The target is the type II secretory pathway component PulF, or possibly one domain of it.

Target sequence: MTMDAQADSKAAQPKEPEMSEERPEKTKRPQQVYTLVVEVGRHDGDGLPDNATGAALLCYASGVDEAEAVRETVAILKQADMAPLDVTGYGTLEDRLRDGPEVSDEEHELMERALAENSVVVAQVTPFTGDNA

Starting antibody Fv, numbered sequentially along each chain: VH: DVQLQESGPSLVKPSQTLSLTCSVTGDSITRRAWSWIRKFPGNRLEYMGYVYPDGDAYYNPSLKSRISITRDTSKNQYYLDLNSVTTEDTATYYCANRYLDYWGQGTLVTVSA VL: DIVLTQSPATLSVTPGNSVSLSCRASQSVRSNLHWYQQKSHESPRLLIKFASTRESGIPSRFSGSGSGTDFTLSINSVETEDFGMYFCQQDYTDYLTFGGGTKLEIK

Predicted complex (target, then binder):
């Protein structure tokens, strides 16, 4: 679900084409899609099961670099009343195809959606609810 | 391995601002929430606050009018500013991650005339 | 504020004996209760997270139990390196708090 704090969704300014091109094709830094796992603690209103101590959220986030992707993901999760405390990065789609972890077709489709919409997709929420080996 | 190191003055006069730096190595500060904690004489620990991975901070309500936690991502450092200190602010100050499983070594700050 | 009350304040033990340290919360913290050891001139060291999960590298003689408001840290067969301060800490709320500590000392 896309959050309402999208200052970016206004597509600030694909600025003035100088002439021969119908739309700006080059940005200074192209957007990429990052795979992030965010650990959240508990926060009032977070929607997690009562017996959970926190959760891991698998996210795909658009950004010009990982730091932007992390900031935007953290901001959106805070707006959803969660407490995003740690982020582990797994790189871009290209990084994962080269070095792993493996990318399933379903995962690839969600990453493409996050990129196309310049947004953050939360693909999975895994609550921490007890001893798991 | 994440490592944290506190730095700053060991002596501060009453009414001044106590300013400390935490230098983090082994991970980017943009990926985690980071904390300040202090230990008073007599072994009482107080959690002071933390900064989220997006740079926004949360503060202990008892300190919120005096405390500021900020960071400089280009230096991989985060900071504590505590305004209007009194002798009751004498303590060992620690930086740590939000989960409190990585701690700095601590730095004693004495507030004295 | 969630107040964590630790007892006893001081516990004297002969090495080889077993002990239990208590932490009581003023309201339920579910399982968001953690235990730390702090030796003289050292930083706190996480021992047990989420009431009962031992941190990596912590000897099996340390164990934790409890939920809600009553928690116990147990040390089976205390060793000489175990002497020092022990603190509980909760993060069930945004406002983290610590207990007052238990000093474990040689008898």

All structures and binding effects here are computed, so however plausible, they remain unmeasured predictions.

## Candidate 1

Heavy-chain R32 rests against target D86 in a salt bridge. What does R32->K do to the starting design, our first reference?

Result: Predicted affinity is essentially unchanged. Lysine keeps both interactions, suggesting that either positive side chain serves, although heavy-chain Y99 loses touch with D86. The reference stays.

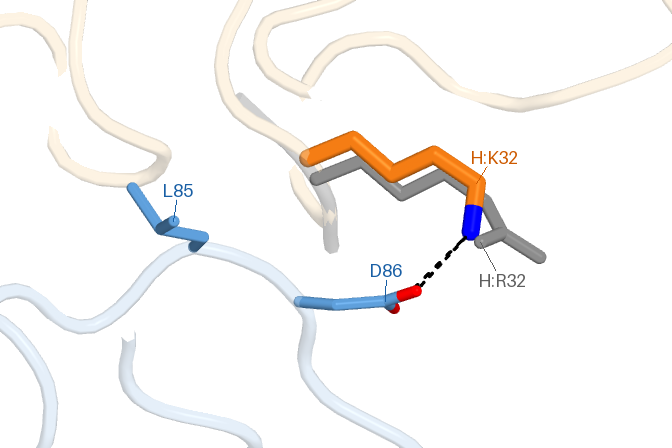
Heavy-chain R32->K near target L85 and D86, with the old side chain gray, the new one orange and target residues blue. Dashes in these pictures mark polar contacts in a single prediction; only those that persist from model to model count as bonds in the text.

## Candidate 2

Heavy-chain Y52 lies against target K78, A83 and P84. How does Y52->Q fare?

Result: Predicted affinity decreases sharply, and the antibody cannot be placed reliably. Flexible, polar glutamine probably cannot replace a broad ring against these largely nonpolar surfaces.

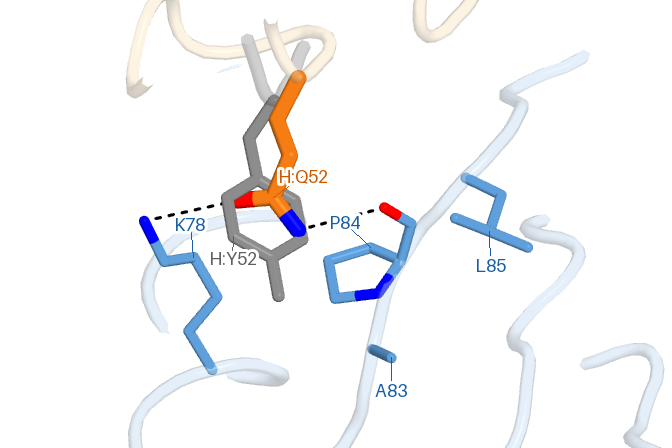
Heavy-chain Y52->Q with target K78, A83, P84 and L85.

## Candidate 3

Heavy-chain R31 has a salt bridge to target E66 and a backbone hydrogen bond to V87. What follows from R31->L?

Result: Predicted affinity increases, making this the reference. Leucine gives up the salt bridge but keeps the backbone bond and nestles against V87, while heavy-chain Y52 gains contact with target L85. Nonpolar contact seems worth more here than the charge pair.

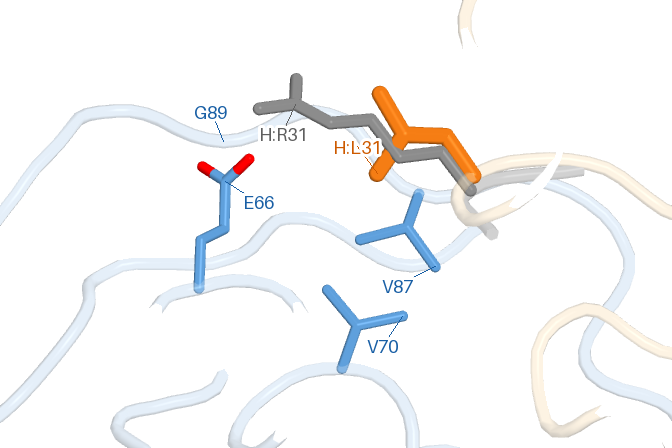
Heavy-chain R31->L with target E66, V70, V87 and G89.

## Candidate 4

Light-chain R30 pairs with target D50 but sits near the like-charged R42. Light-chain D94 hydrogen-bonds to target H43. What happens with R30->S and D94->S together?

Result: The pair becomes the reference, as predicted affinity increases. S30 only grazes D50 and N51, while S94 touches H43 and bonds to the D44 backbone. Light-chain N32 and Y92 gain hydrogen bonds to the target backbone at T53 and D50, respectively, though heavy-chain L31, Y52 and Y99 shed some contact. Less repulsion and better seating may explain the gain, but neither mutation can be credited alone.

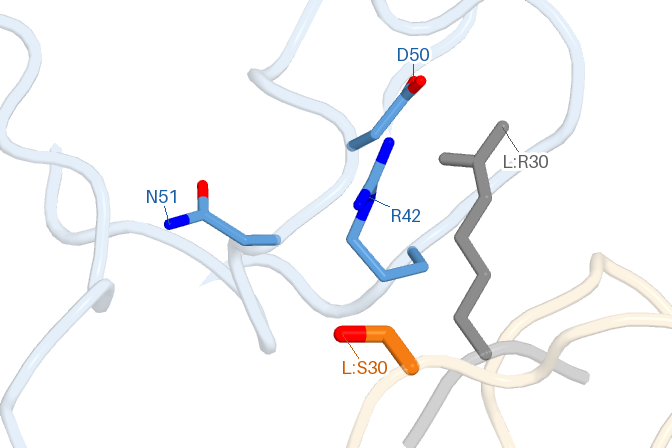
Light-chain R30->S with target R42, D50 and N51.

## Candidate 5

Heavy-chain D54 and D56 form salt bridges with target K78, and D54 also touches R71 and V74. Heavy-chain Y50 has no stable contact. How do Y50->F, D54->N and D56->E fare together?

Result: Predicted affinity decreases greatly, with no dependable binding geometry. Removing one charge and lengthening the other side chain may disrupt the pairing with K78, though Y50->F could also contribute.

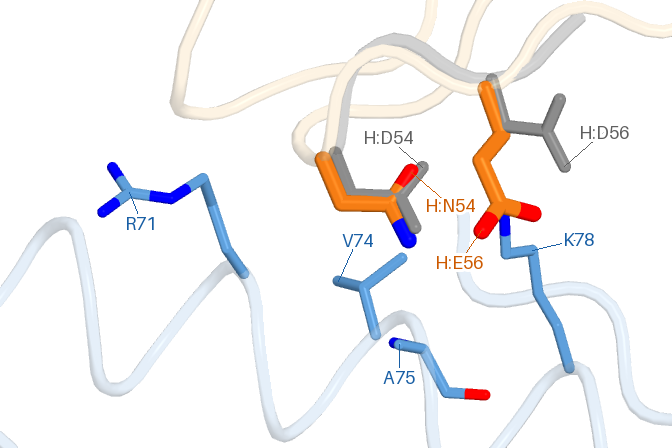
Heavy-chain D54->N and D56->E overlaid on the reference pose, with target R71, V74, A75 and K78.

## Candidate 6

Light-chain N32 touches target T53 and hydrogen-bonds to its backbone. What is the effect of N32->E?

Result: A steep decrease in predicted affinity follows, and the docking becomes uncertain. Glutamate is longer, charged and lacks the amide's hydrogen-bond donor, so it probably fits this backbone poorly.

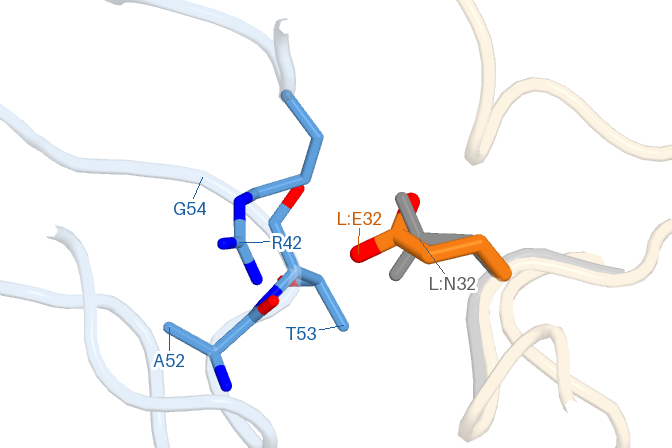
Light-chain N32->E overlaid on the reference pose, with target R42, A52, T53 and G54.

## Candidate 7

Heavy-chain T30 only brushes target V70. What does T30->V change?

Result: Predicted affinity holds steady, and the reference stays. Similarly sized valine is just as peripheral, so its hydrophobicity apparently finds little to work with.

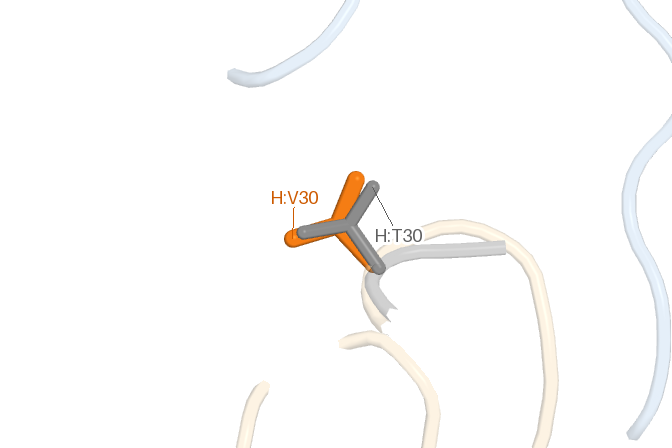
Heavy-chain T30->V, with no target residue close enough to draw.

## Candidate 8

Light-chain Y92 leans on target R42 and hydrogen-bonds to the D50 backbone. How does Y92->S compare?

Result: Predicted affinity hardly moves, and the mutation is left behind. Serine loses the bond and scarcely reaches R42, while heavy-chain Y99 regains contact with target D86. The tyrosine's contacts appear dispensable.

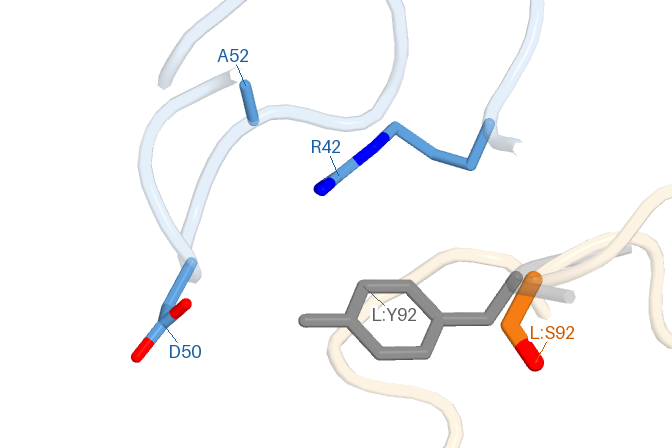
Light-chain Y92->S with target R42, D50 and A52.

## Candidate 9

Heavy-chain R32 pairs with target D86 and now also bonds to the V87 backbone. Heavy-chain D54 pairs with K78, and light-chain D91 skims R42. What comes of heavy-chain R32->Q and D54->Q with light-chain D91->E?

Result: No trustworthy complex emerges, and predicted affinity decreases markedly. Neutralizing the salt-bridging residues is a plausible cause, but D91->E may share responsibility.

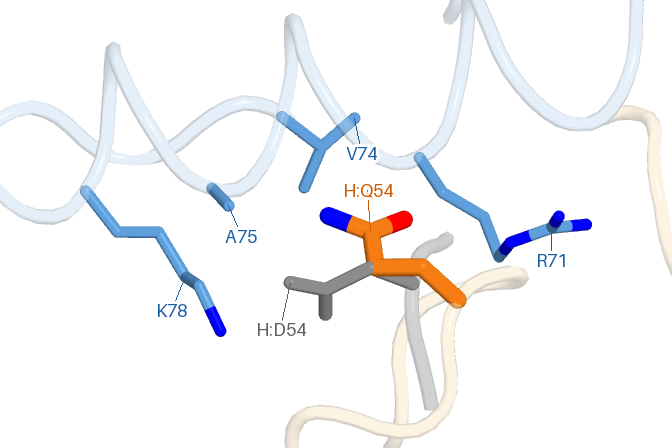
Heavy-chain D54->Q overlaid on the reference pose, with target R71, V74, A75 and K78.

## Candidate 10

Heavy-chain Y99 hydrogen-bonds to target E39 and touches L85, while light-chain S30 grazes D50 and N51. What do Y99->K and S30->A yield?

Result: Predicted affinity stays level, so neither is kept. K99 retains the L85 contact and forms salt bridges with E39 and D86, while A30 remains marginal. The cost of taking charged groups out of water may offset the new pairing.

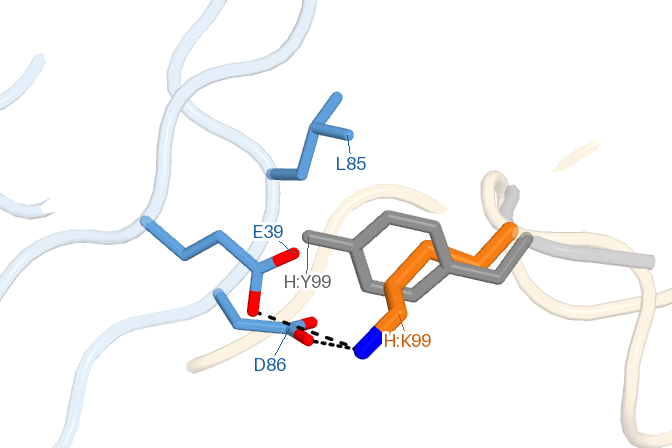
Heavy-chain Y99->K with target E39, L85 and D86.

## Candidate 11

Heavy-chain R98 rests on target L85. How does R98->W perform?

Result: There is no appreciable change in predicted affinity, and R98 stays. Tryptophan touches the same leucine, suggesting that this position supplies surface more than charge.

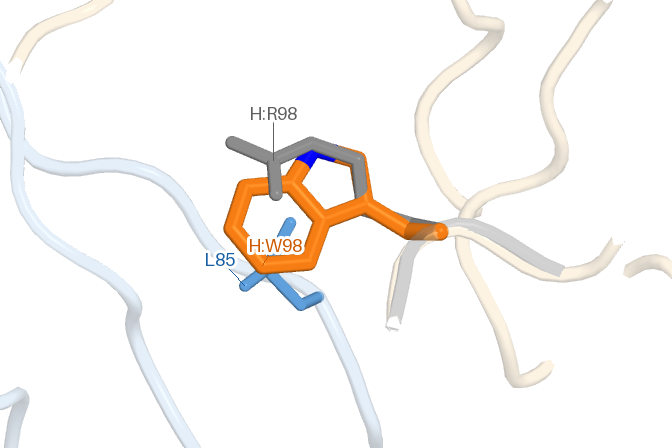
Heavy-chain R98->W with target L85.

## Candidate 12

Heavy-chain R32 engages target D86 and V87, heavy-chain Y99 engages E39 and L85, and light-chain S30 lies at the edge of D50 and N51. What happens with R32->K, Y99->L and S30->R?

Result: Predicted affinity decreases. K32 keeps the D86 salt bridge but loses the V87 bond, and L99 keeps only L85. R30 pairs with D50 but again approaches R42. Heavy-chain L31 regains V87 contact, yet light-chain N32 loses T53 and Y92 loses its D50 bond. Since R32->K was neutral earlier, the other mutations are likelier causes.

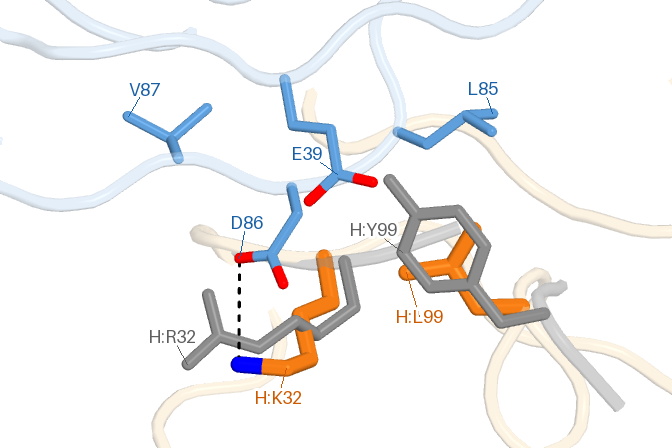
Heavy-chain R32->K and Y99->L with target E39, L85, D86 and V87.

## Candidate 13

Heavy-chain L31 touches target V70 and bonds backbone to backbone with V87, while heavy-chain Y99 meets E39 and L85. What is the outcome of L31->P with Y99->V?

Result: The decrease in predicted affinity is large, and the binding mode is unresolved. Proline is rigid and lacks a backbone NH, so it may spoil the V87 pairing, and valine cannot hydrogen-bond to E39. Their effects cannot be separated.

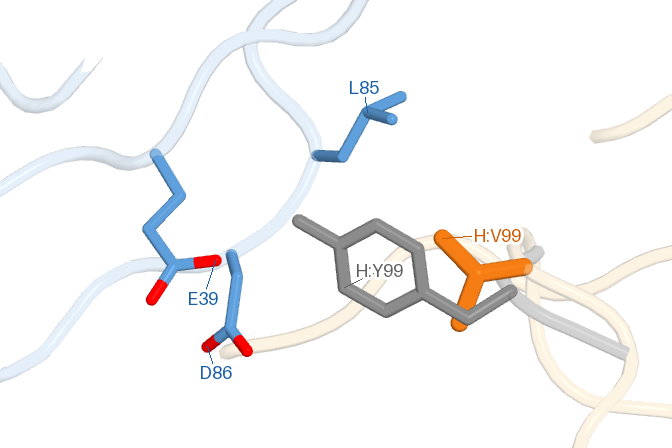
Heavy-chain Y99->V overlaid on the reference pose, with target E39, L85 and D86.

## Candidate 14

Heavy-chain R32 engages target D86 and V87, whereas heavy-chain Y50 and D101 have no lasting target contacts. How do R32->K, Y50->H and D101->E fare?

Result: Predicted affinity increases, and all three enter the reference. K32 touches D86 without the salt bridge or V87 bond, and H50 and E101 still make no stable contact. Heavy-chain L31 and P53 gain contact with V87. A subtle loop shift might be responsible, but the contacts do not reveal which mutation helps.

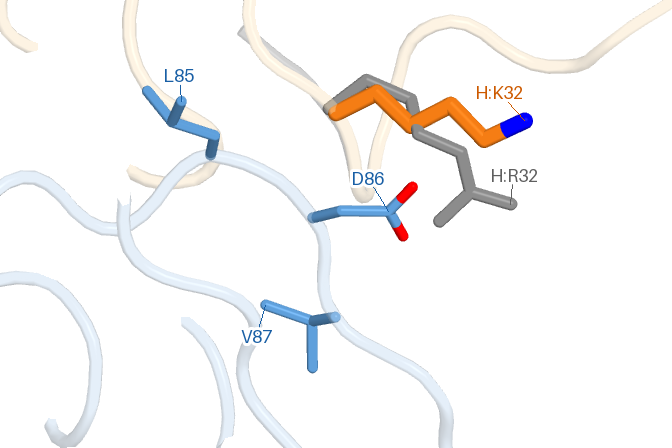
Heavy-chain R32->K with target L85, D86 and V87.

## Candidate 15

Light-chain D91 makes only glancing contact with target R42. What does D91->G do?

Result: Predicted affinity decreases substantially. Glycine still skims R42, and light-chain S94 even gains a bond to that residue's backbone, so the contacts do not explain the loss. Aspartate may help shape the loop.

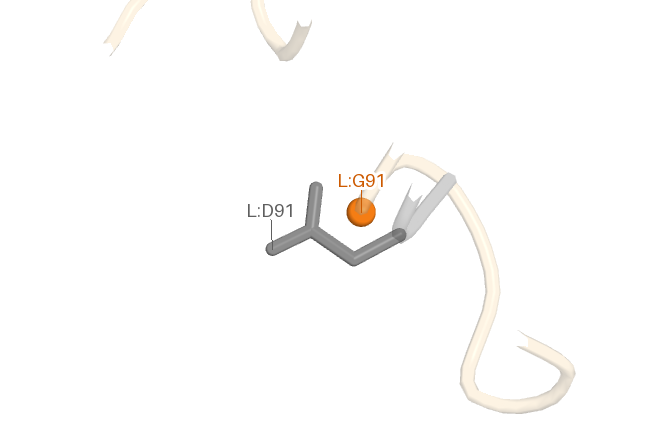
Light-chain D91->G, with no target residue close enough to draw.

## What the predictions favor

Candidate 14 is the best overall, with a confidently modelled interface and a large increase in predicted affinity over the start. It carries heavy-chain R31->L, R32->K, Y50->H and D101->E, plus light-chain R30->S and D94->S.

Final sequence: VH: DVQLQESGPSLVKPSQTLSLTCSVTGDSITLKAWSWIRKFPGNRLEYMGHVYPDGDAYYNPSLKSRISITRDTSKNQYYLDLNSVTTEDTATYYCANRYLEYWGQGTLVTVSA VL: DIVLTQSPATLSVTPGNSVSLSCRASQSVSSNLHWYQQKSHESPRLLIKFASTRESGIPSRFSGSGSGTDFTLSINSVETEDFGMYFCQQDYTSYLTFGGGTKLEIK

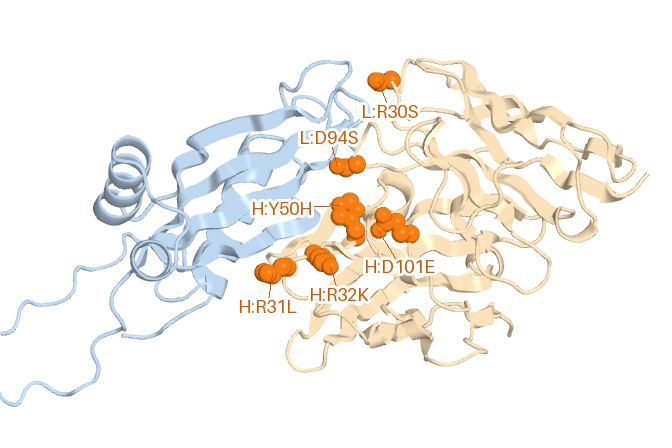
The final complex, with the target pale blue, the antibody pale orange and side chains that differ from the start as orange spheres.

Along the target's L85–V87 strand, the predictions favor backbone pairing through heavy-chain 31 and 33, leucine at 31 against V70 and V87, and lysine or arginine at 32 beside D86. Heavy-chain 98 can cover L85 with arginine or tryptophan, while 99 appears to suit tyrosine or lysine reaching E39. Around target K78, they favor keeping the heavy-chain Y52 ring, P53 against V74, and aspartates at 54 and 56.

On the light chain, they favor asparagine at 32 against target T53, aspartate at 91, and small neutral residues at 30 and 94 near the R42–D50 loop. Light-chain 92 and heavy-chain 30 look tolerant.

The clearest mutations to avoid are heavy-chain Y52->Q and light-chain N32->E and D91->G. Neutralizing heavy-chain 32 or 54, proline at heavy-chain 31, aliphatic residues at heavy-chain 99 and arginine at light-chain 30 also look unfavorable, though that evidence comes only from combined mutations.